Redesigning an antibody Fv against a bacterial toxin-family ribonuclease

Target, a VapC toxin family PIN domain ribonuclease from Bryobacterales bacterium: MVAVDTNVLVRFLVDDDPDQSRAARALFASEAVWIPKTVILETNWVLCSLFGLTDVEVARALSRLLSVENVQIEDSTAVGDALALVERGMELADALHLLSRPRDARFVSFDKQLVRRARRAGADRVEELR
Starting design, heavy then light chain, each numbered sequentially: VH: QVQLQQSGPGLVKPSGTLSLTCAVSGASISEGFPWSWVRQSPGRGLEWIGGIYSGGRTYYSPSLKSRVTMSVDQPKNQFSLHLTSVTAADTAVYYCARILLFATYWGQGTLVTVSS VL: DIQLTQSPSSLSVSVGDRVTITCRASQAIGNDLAWYQQKPGKAPKLLLYAARFLGSGVPSRFSGSGSGTDFTLTISSLQPEDFATYYCQHDDAVSFFGGGTKVEIK

Every structure here is computed, and every verdict on binding is a prediction resting on a modelled interface, not a measurement.

1. Problem: The starting design is the first baseline. Heavy-chain Phe33 sits in CDR-H1. What does the swap F33L do? Solution: The design is expected to be a weaker binder, so the baseline stays. Phe33 packs against target Asp16, while the model finds no reliable placement for Leu33. Both side chains are greasy, and the contacts alone do not explain the drop.

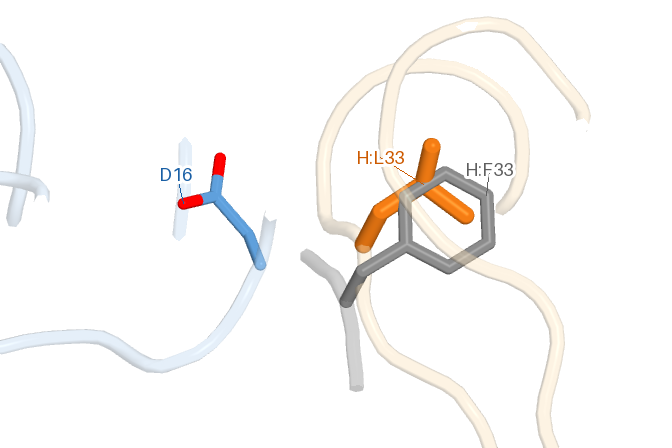
Heavy-chain F33L beside target Asp16, with the old side chain in gray, the new one in orange and the target in blue. These views use one predicted model apiece and draw its polar contacts as dashes; the discussion ignores those that don't recur across predictions.

2. Problem: Next along CDR-H1 is heavy-chain Pro34. How does the baseline respond to P34I? Solution: By the model, this design is less likely to bind, and the baseline is kept. Pro34 rests against target Asp15 and Asp16; Ile34 has no dependable pose, so its own contacts cannot be read. One possible reason is that proline's ring stiffens the loop and isoleucine does not.

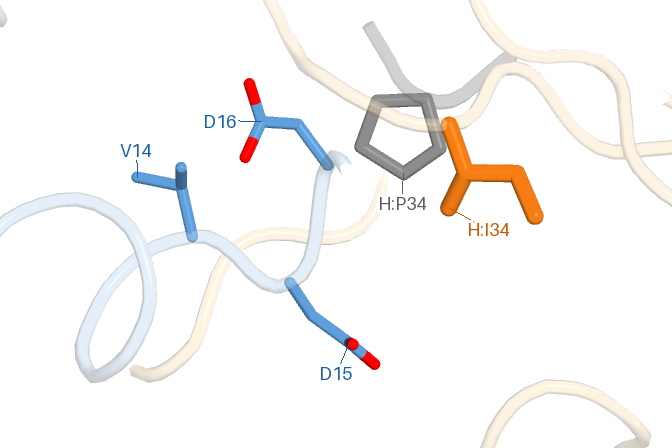
Heavy-chain P34I, laid onto the earlier design's pose, near target Val14, Asp15 and Asp16.

3. Problem: Light-chain Ala93 lies in CDR-L3. Does A93P change the outlook? Solution: Hardly: binding is predicted to stay about the same, and the baseline is unchanged. Ala93 packs on target Pro18, and so does Pro93. Both side chains are small and uncharged, which probably explains why the exchange costs and gains so little.

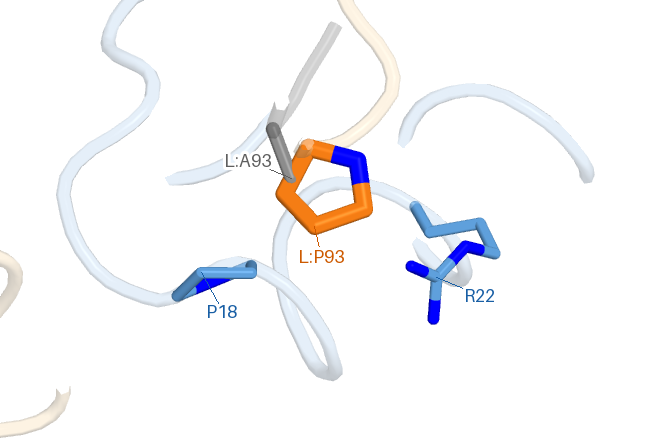
Light-chain A93P near target Pro18 and Arg22.

4. Problem: Heavy-chain Gly32, in CDR-H1, has no side chain. What follows from G32L? Solution: The swap is predicted to impair binding and is not carried forward. Gly32 makes only slight contact with target Leu50 and Phe51, and the model cannot place Leu32 with confidence. Leucine is much bulkier, so crowding is a likely cause.

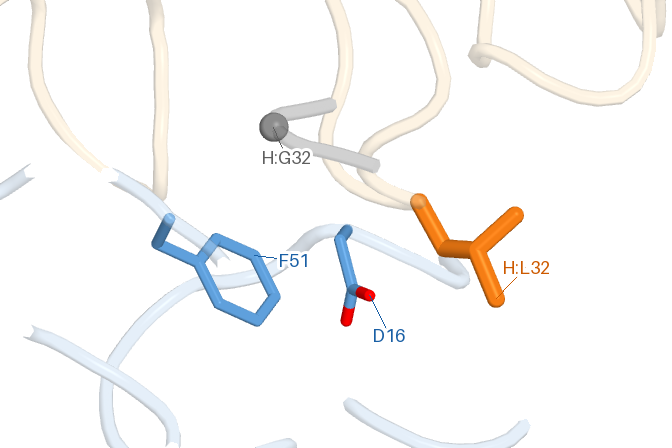
Heavy-chain G32L, laid onto the earlier design's pose, near target Asp16 and Phe51.

5. Problem: Two heavy-chain tyrosines change together, Y53D in CDR-H2 and Y105T in CDR-H3. How does the pair fare? Solution: It is predicted to destabilize the complex, leaving the baseline in place. Tyr53 packs on target Asp16 and Pro18; Tyr105 packs on Leu53 and hydrogen-bonds to Glu57. Neither replacement has a trustworthy pose. Asp53 may be repelled by the like charge of Asp16, but the design does not show which swap does the harm.

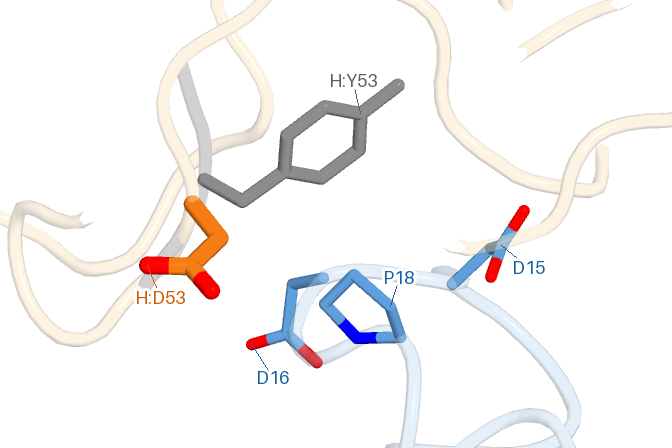
Heavy-chain Y53D near target Asp15, Asp16 and Pro18.

6. Problem: Now CDR-H3 takes two heavy-chain swaps at once, L101Y and A103D. Is this design better than the baseline? Solution: No, it is expected to be a weaker binder and is set aside. Leu101 packs on target Leu13, and Ala103 only grazes Glu57. The new pair is not placed confidently. A negative Asp103 near Glu57 could be unfavorable, though the two effects cannot be separated.

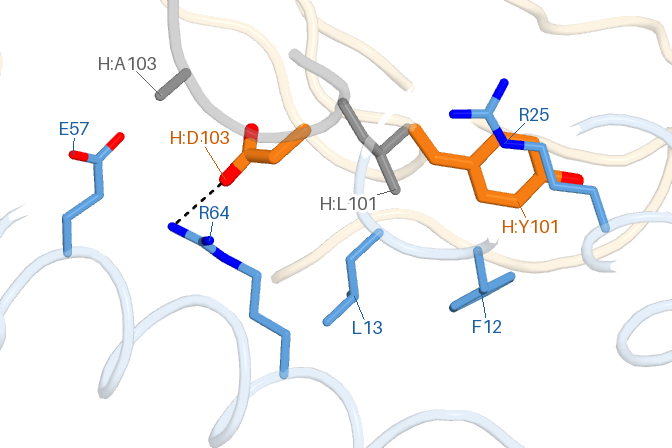
Heavy-chain L101Y and A103D near target Phe12, Leu13, Arg25, Glu57 and Arg64.

7. Problem: One swap falls on each chain: heavy-chain F33G in CDR-H1 and light-chain D91Y in CDR-L3. What do they do together? Solution: The pair is predicted to improve binding and becomes the new baseline. Phe33's packing on target Asp16 gives way to a hydrogen bond from Gly33's backbone to Asp16. Asp91 sits close to the like-charged Asp15, whereas Tyr91 packs on Arg25. Heavy-chain Leu100 gains Phe51, and Leu101 gains Val14 and Asp15; heavy-chain Tyr59 loses Pro18, and light-chain Phe53 loses Arg64. Credit cannot be split between the swaps.

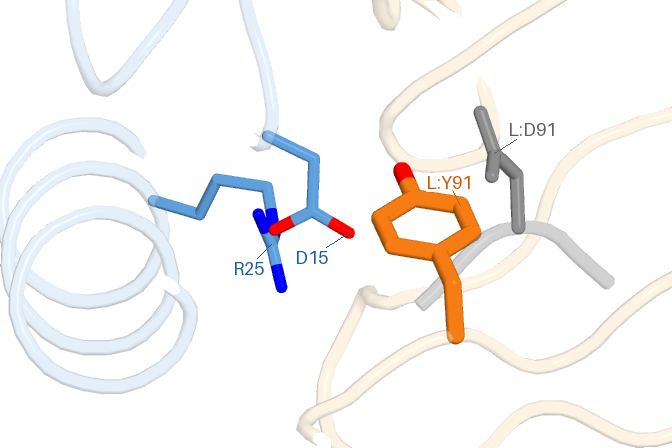
Light-chain D91Y near target Asp15 and Arg25.

8. Problem: Heavy-chain Y105H, in CDR-H3, is paired with light-chain S56D, in CDR-L2. Does the new baseline gain? Solution: The model expects binding to be much as before, so neither swap is kept. Tyr105 packs on target Leu53 and Glu57 and hydrogen-bonds to Glu57; His105 merely brushes both. Ser56 has little contact with Glu57, while Asp56 forms a salt bridge with Arg60, as opposite charges allow. Contacts also shift elsewhere, including a lost backbone-to-backbone hydrogen bond between heavy-chain Ser54 and Asp16. Gains and losses may roughly cancel.

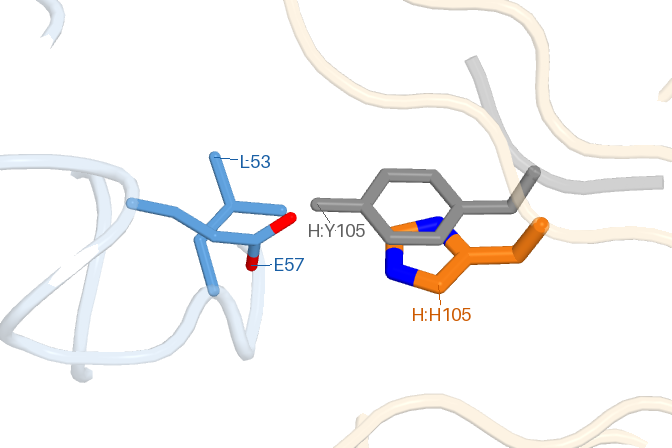
Heavy-chain Y105H near target Leu53 and Glu57.

9. Problem: Heavy-chain Leu101 returns, this time alone, as L101N. What does a polar side chain do here in CDR-H3? Solution: This design is expected to be a far stronger binder, and it replaces the baseline. Leu101 packs on target Leu13, Val14, Asp15 and Arg25. Asn101 keeps Leu13 and Asp15, along with the backbone-to-backbone hydrogen bond to Leu13, and its side chain adds a hydrogen bond to the backbone of Phe12. Leucine's side chain cannot form such a bond, which probably accounts for part of the gain. Light-chain Asn31, Ala50 and Phe53 also pick up packing on Arg25, Phe12 and Leu65.

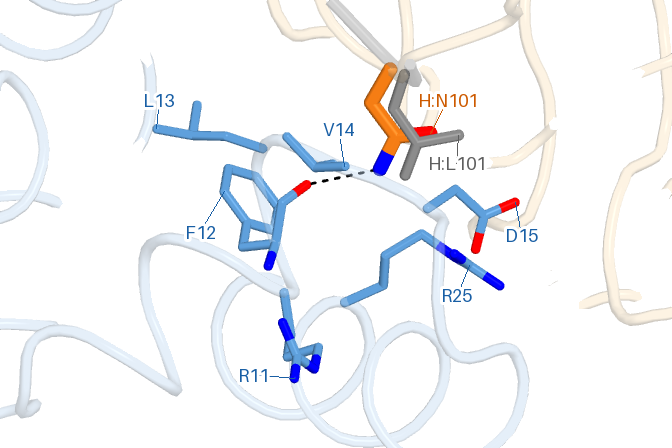
Heavy-chain L101N near target Arg11, Phe12, Leu13, Val14, Asp15 and Arg25.

10. Problem: Light-chain Ser56, in CDR-L2, is swapped by S56T. Is the extra methyl group useful? Solution: The predicted binding is about level with the baseline, which stands. Ser56's side chain hydrogen-bonds to the backbone of target Glu57; Thr56 loses that bond and just touches Ala61. Light-chain Phe53 also gives up Leu65. These losses would suggest some harm, so the contacts do not explain the flat result.

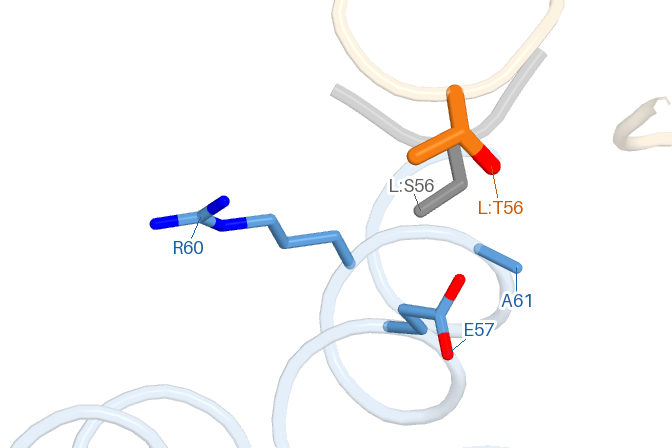
Light-chain S56T near target Glu57, Arg60 and Ala61.

11. Problem: Light-chain Tyr91 becomes acidic through Y91E. What does the charge do in CDR-L3? Solution: Little overall, as the design is predicted to bind about as well as the baseline, which remains. Tyr91 packs on target Asp15 and Arg25. Glu91 sits near Asp15 with the same negative charge and shows no recorded contact with Arg25. That looks unfavorable, yet the prediction barely moves, and the contacts do not say why.

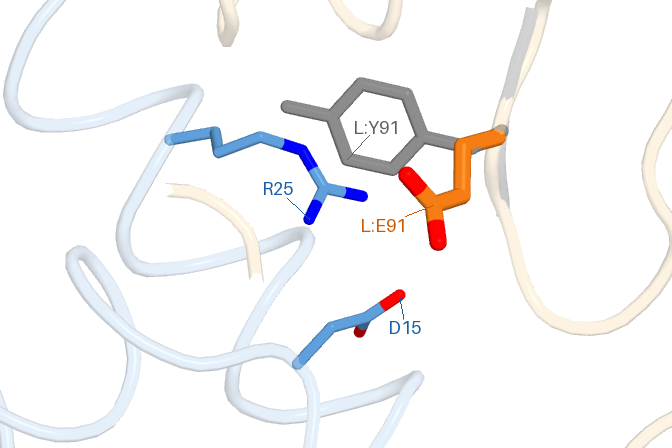
Light-chain Y91E near target Asp15 and Arg25.

12. Problem: Two light-chain aromatics are exchanged for others: F53W in CDR-L2 and Y91F in CDR-L3. Are they interchangeable? Solution: Not as a pair: by the model this design is less likely to bind, and the baseline holds. Phe53 packs on target Phe12, Phe28, Leu65 and Val68, but Trp53 packs on Arg64 instead. Phe91 keeps Asp15 and loses Arg25. Light-chain Asn31, Ala50 and Asp92 lose packing too. Tryptophan's greater size may not suit the greasy patch, although Y91F could share the blame.

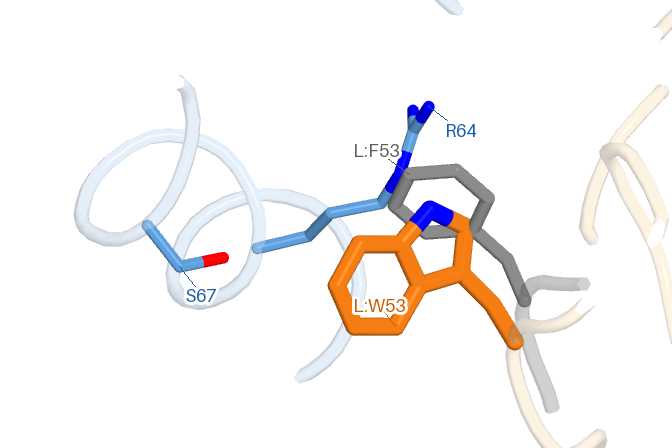
Light-chain F53W near target Arg64 and Ser67, with the old binder laid onto the new pose.

13. Problem: Light-chain D32Q, in CDR-L1, arrives with A93I, in CDR-L3. How does the baseline take them? Solution: Badly: together they are predicted to impair binding greatly, and both are dropped. Asp32 forms a salt bridge with target Arg25, whereas Gln32 only packs on it. Ile93 keeps Pro18 and adds Arg22. On the heavy chain, Pro34 loses Asp15, Tyr53 loses Asp16, and Ser54 loses its backbone bond to Asp16. Neutral glutamine cannot form a salt bridge, a plausible contributor, but A93I is not ruled out.

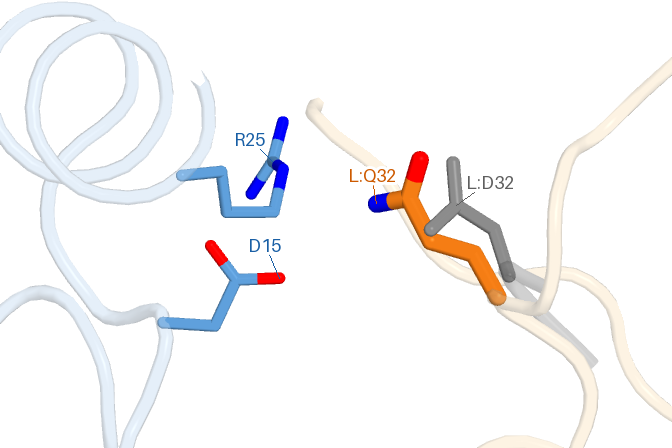
Light-chain D32Q near target Asp15 and Arg25, with the old binder laid onto the new pose.

14. Problem: What if light-chain Asp32 keeps its charge but grows longer, as D32E? Solution: The swap is predicted to destabilize the complex, so the baseline keeps Asp32. Glu32 still forms the salt bridge with target Arg25 and packs on it as well. Nearby, Ala50 loses packing on Arg25, and Asp92 trades packing on Arg22 for a salt bridge with Arg25. The longer side chain may fit less well, since charge is not what changed.

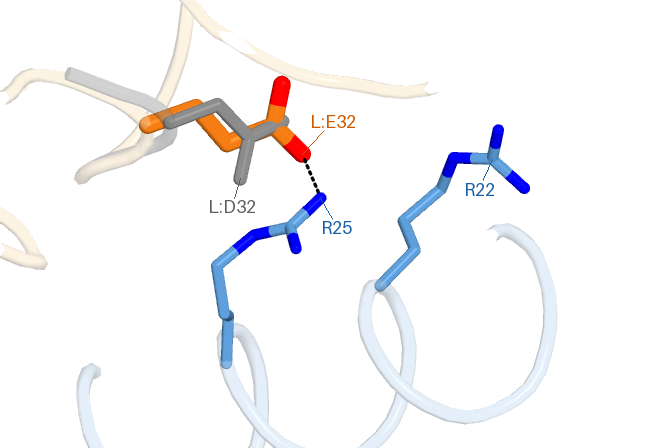
Light-chain D32E near target Arg22 and Arg25.

15. Problem: Heavy-chain Phe102, in CDR-H3, gives up its ring in F102I. Does a smaller greasy side chain serve? Solution: It does, and the design is expected to be a stronger binder and the new baseline. Both residues share a backbone-to-backbone hydrogen bond with target Leu13 and pack on Leu13, Leu53 and Ala61; Ile102 trades Leu47 for Val14. Heavy-chain Leu100 gains Phe51 and Ala103 gains Leu53, while Tyr105 loses Leu53. Isoleucine's smaller, still greasy shape may simply fit better.

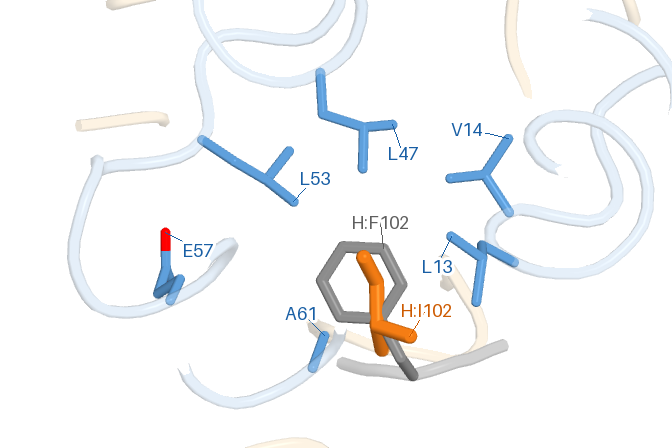
Heavy-chain F102I near target Leu13, Val14, Leu47, Leu53, Glu57 and Ala61.

16. Problem: Heavy-chain Gly55, in CDR-H2, becomes a long, positive side chain in G55K. Does it find a partner? Solution: Apparently not, and predicted binding is about the same, with the baseline unchanged. Neither Gly55 nor Lys55 makes a steady contact with the target, so the added charge probably has little to act on.

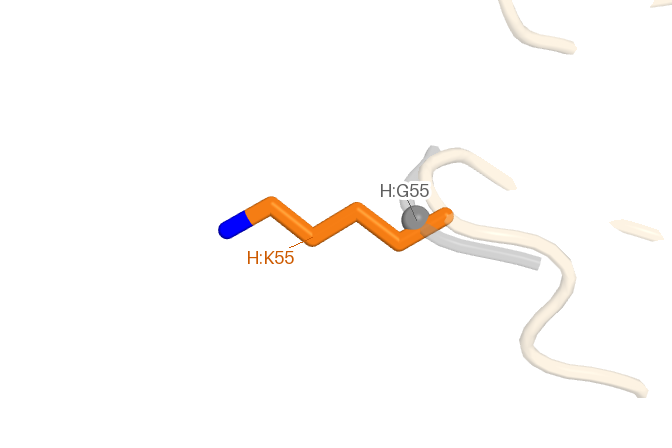
Heavy-chain G55K, with no target residue close enough to be drawn.

17. Problem: CDR-H1 receives two heavy-chain swaps, G26W and G33S. Do they add anything to the baseline? Solution: No clear change is predicted, and the baseline is retained. Trp26, like Gly26, only skims target Gly52. Gly33 lightly touches Asp16 and Phe51, whereas Ser33's side chain hydrogen-bonds to the backbone of Asp16. Tyr105 regains Leu53, but Gln1 loses Thr54, Leu100 loses Phe51 and Ala103 loses Leu53. The new bond may be offset by those losses.

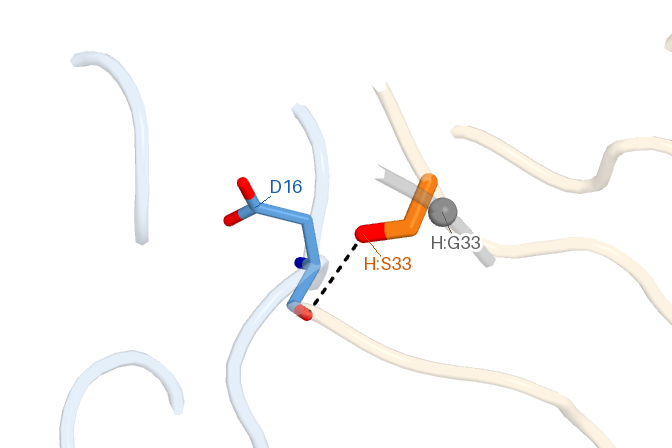
Heavy-chain G33S near target Asp16.

The overall best is the design from problem 15, carrying heavy-chain F33G, L101N and F102I with light-chain D91Y. It is predicted to bind far more strongly than the starting design.

Final design, heavy then light chain: VH: QVQLQQSGPGLVKPSGTLSLTCAVSGASISEGGPWSWVRQSPGRGLEWIGGIYSGGRTYYSPSLKSRVTMSVDQPKNQFSLHLTSVTAADTAVYYCARILNIATYWGQGTLVTVSS VL: DIQLTQSPSSLSVSVGDRVTITCRASQAIGNDLAWYQQKPGKAPKLLLYAARFLGSGVPSRFSGSGSGTDFTLTISSLQPEDFATYYCQHYDAVSFFGGGTKVEIK

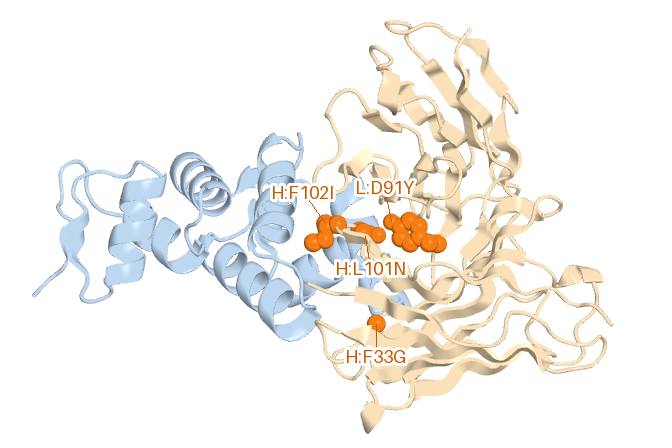
The whole final complex, with the target in pale blue, the binder in pale orange and the side chains that differ from the start as orange spheres.

What this target wants from a binder, as far as the predictions favor it, starts in the middle of CDR-H3. Heavy-chain position 101 favors asparagine, whose side chain reaches the backbone of target Phe12, and position 102 favors isoleucine over phenylalanine among the greasy residues Leu13, Val14, Leu53 and Ala61. Heavy-chain Leu100 adds greasy packing on Val14, Phe51 and Leu53.

Charge matters at the edges. Heavy-chain Arg57 pairs with target Asp17 and Asp19, and light-chain Asp92 with Arg22 and Arg25; neither was varied, so their worth is inferred from contacts alone. Light-chain position 32 favors aspartate: glutamate alone is predicted to be worse, and glutamine did badly alongside A93I.

In CDR-H1, keep glycine at heavy-chain 32 and proline at 34, and avoid leucine at 33, where glycine appears in the best design and serine, tested with G26W, is tolerated. Light-chain Phe53 suits a greasy patch of Phe12, Phe28 and Val68; tryptophan there is doubtful, having been tried only with Y91F. Be wary, too, of losing heavy-chain Tyr53 and Tyr105 together.

Some positions look forgiving: light-chain 56 accepts threonine, light-chain 91 accepts tyrosine or glutamate, and heavy-chain 55 accepts lysine, all with little predicted effect. Proline at light-chain 93 was equally neutral, though only in the starting design.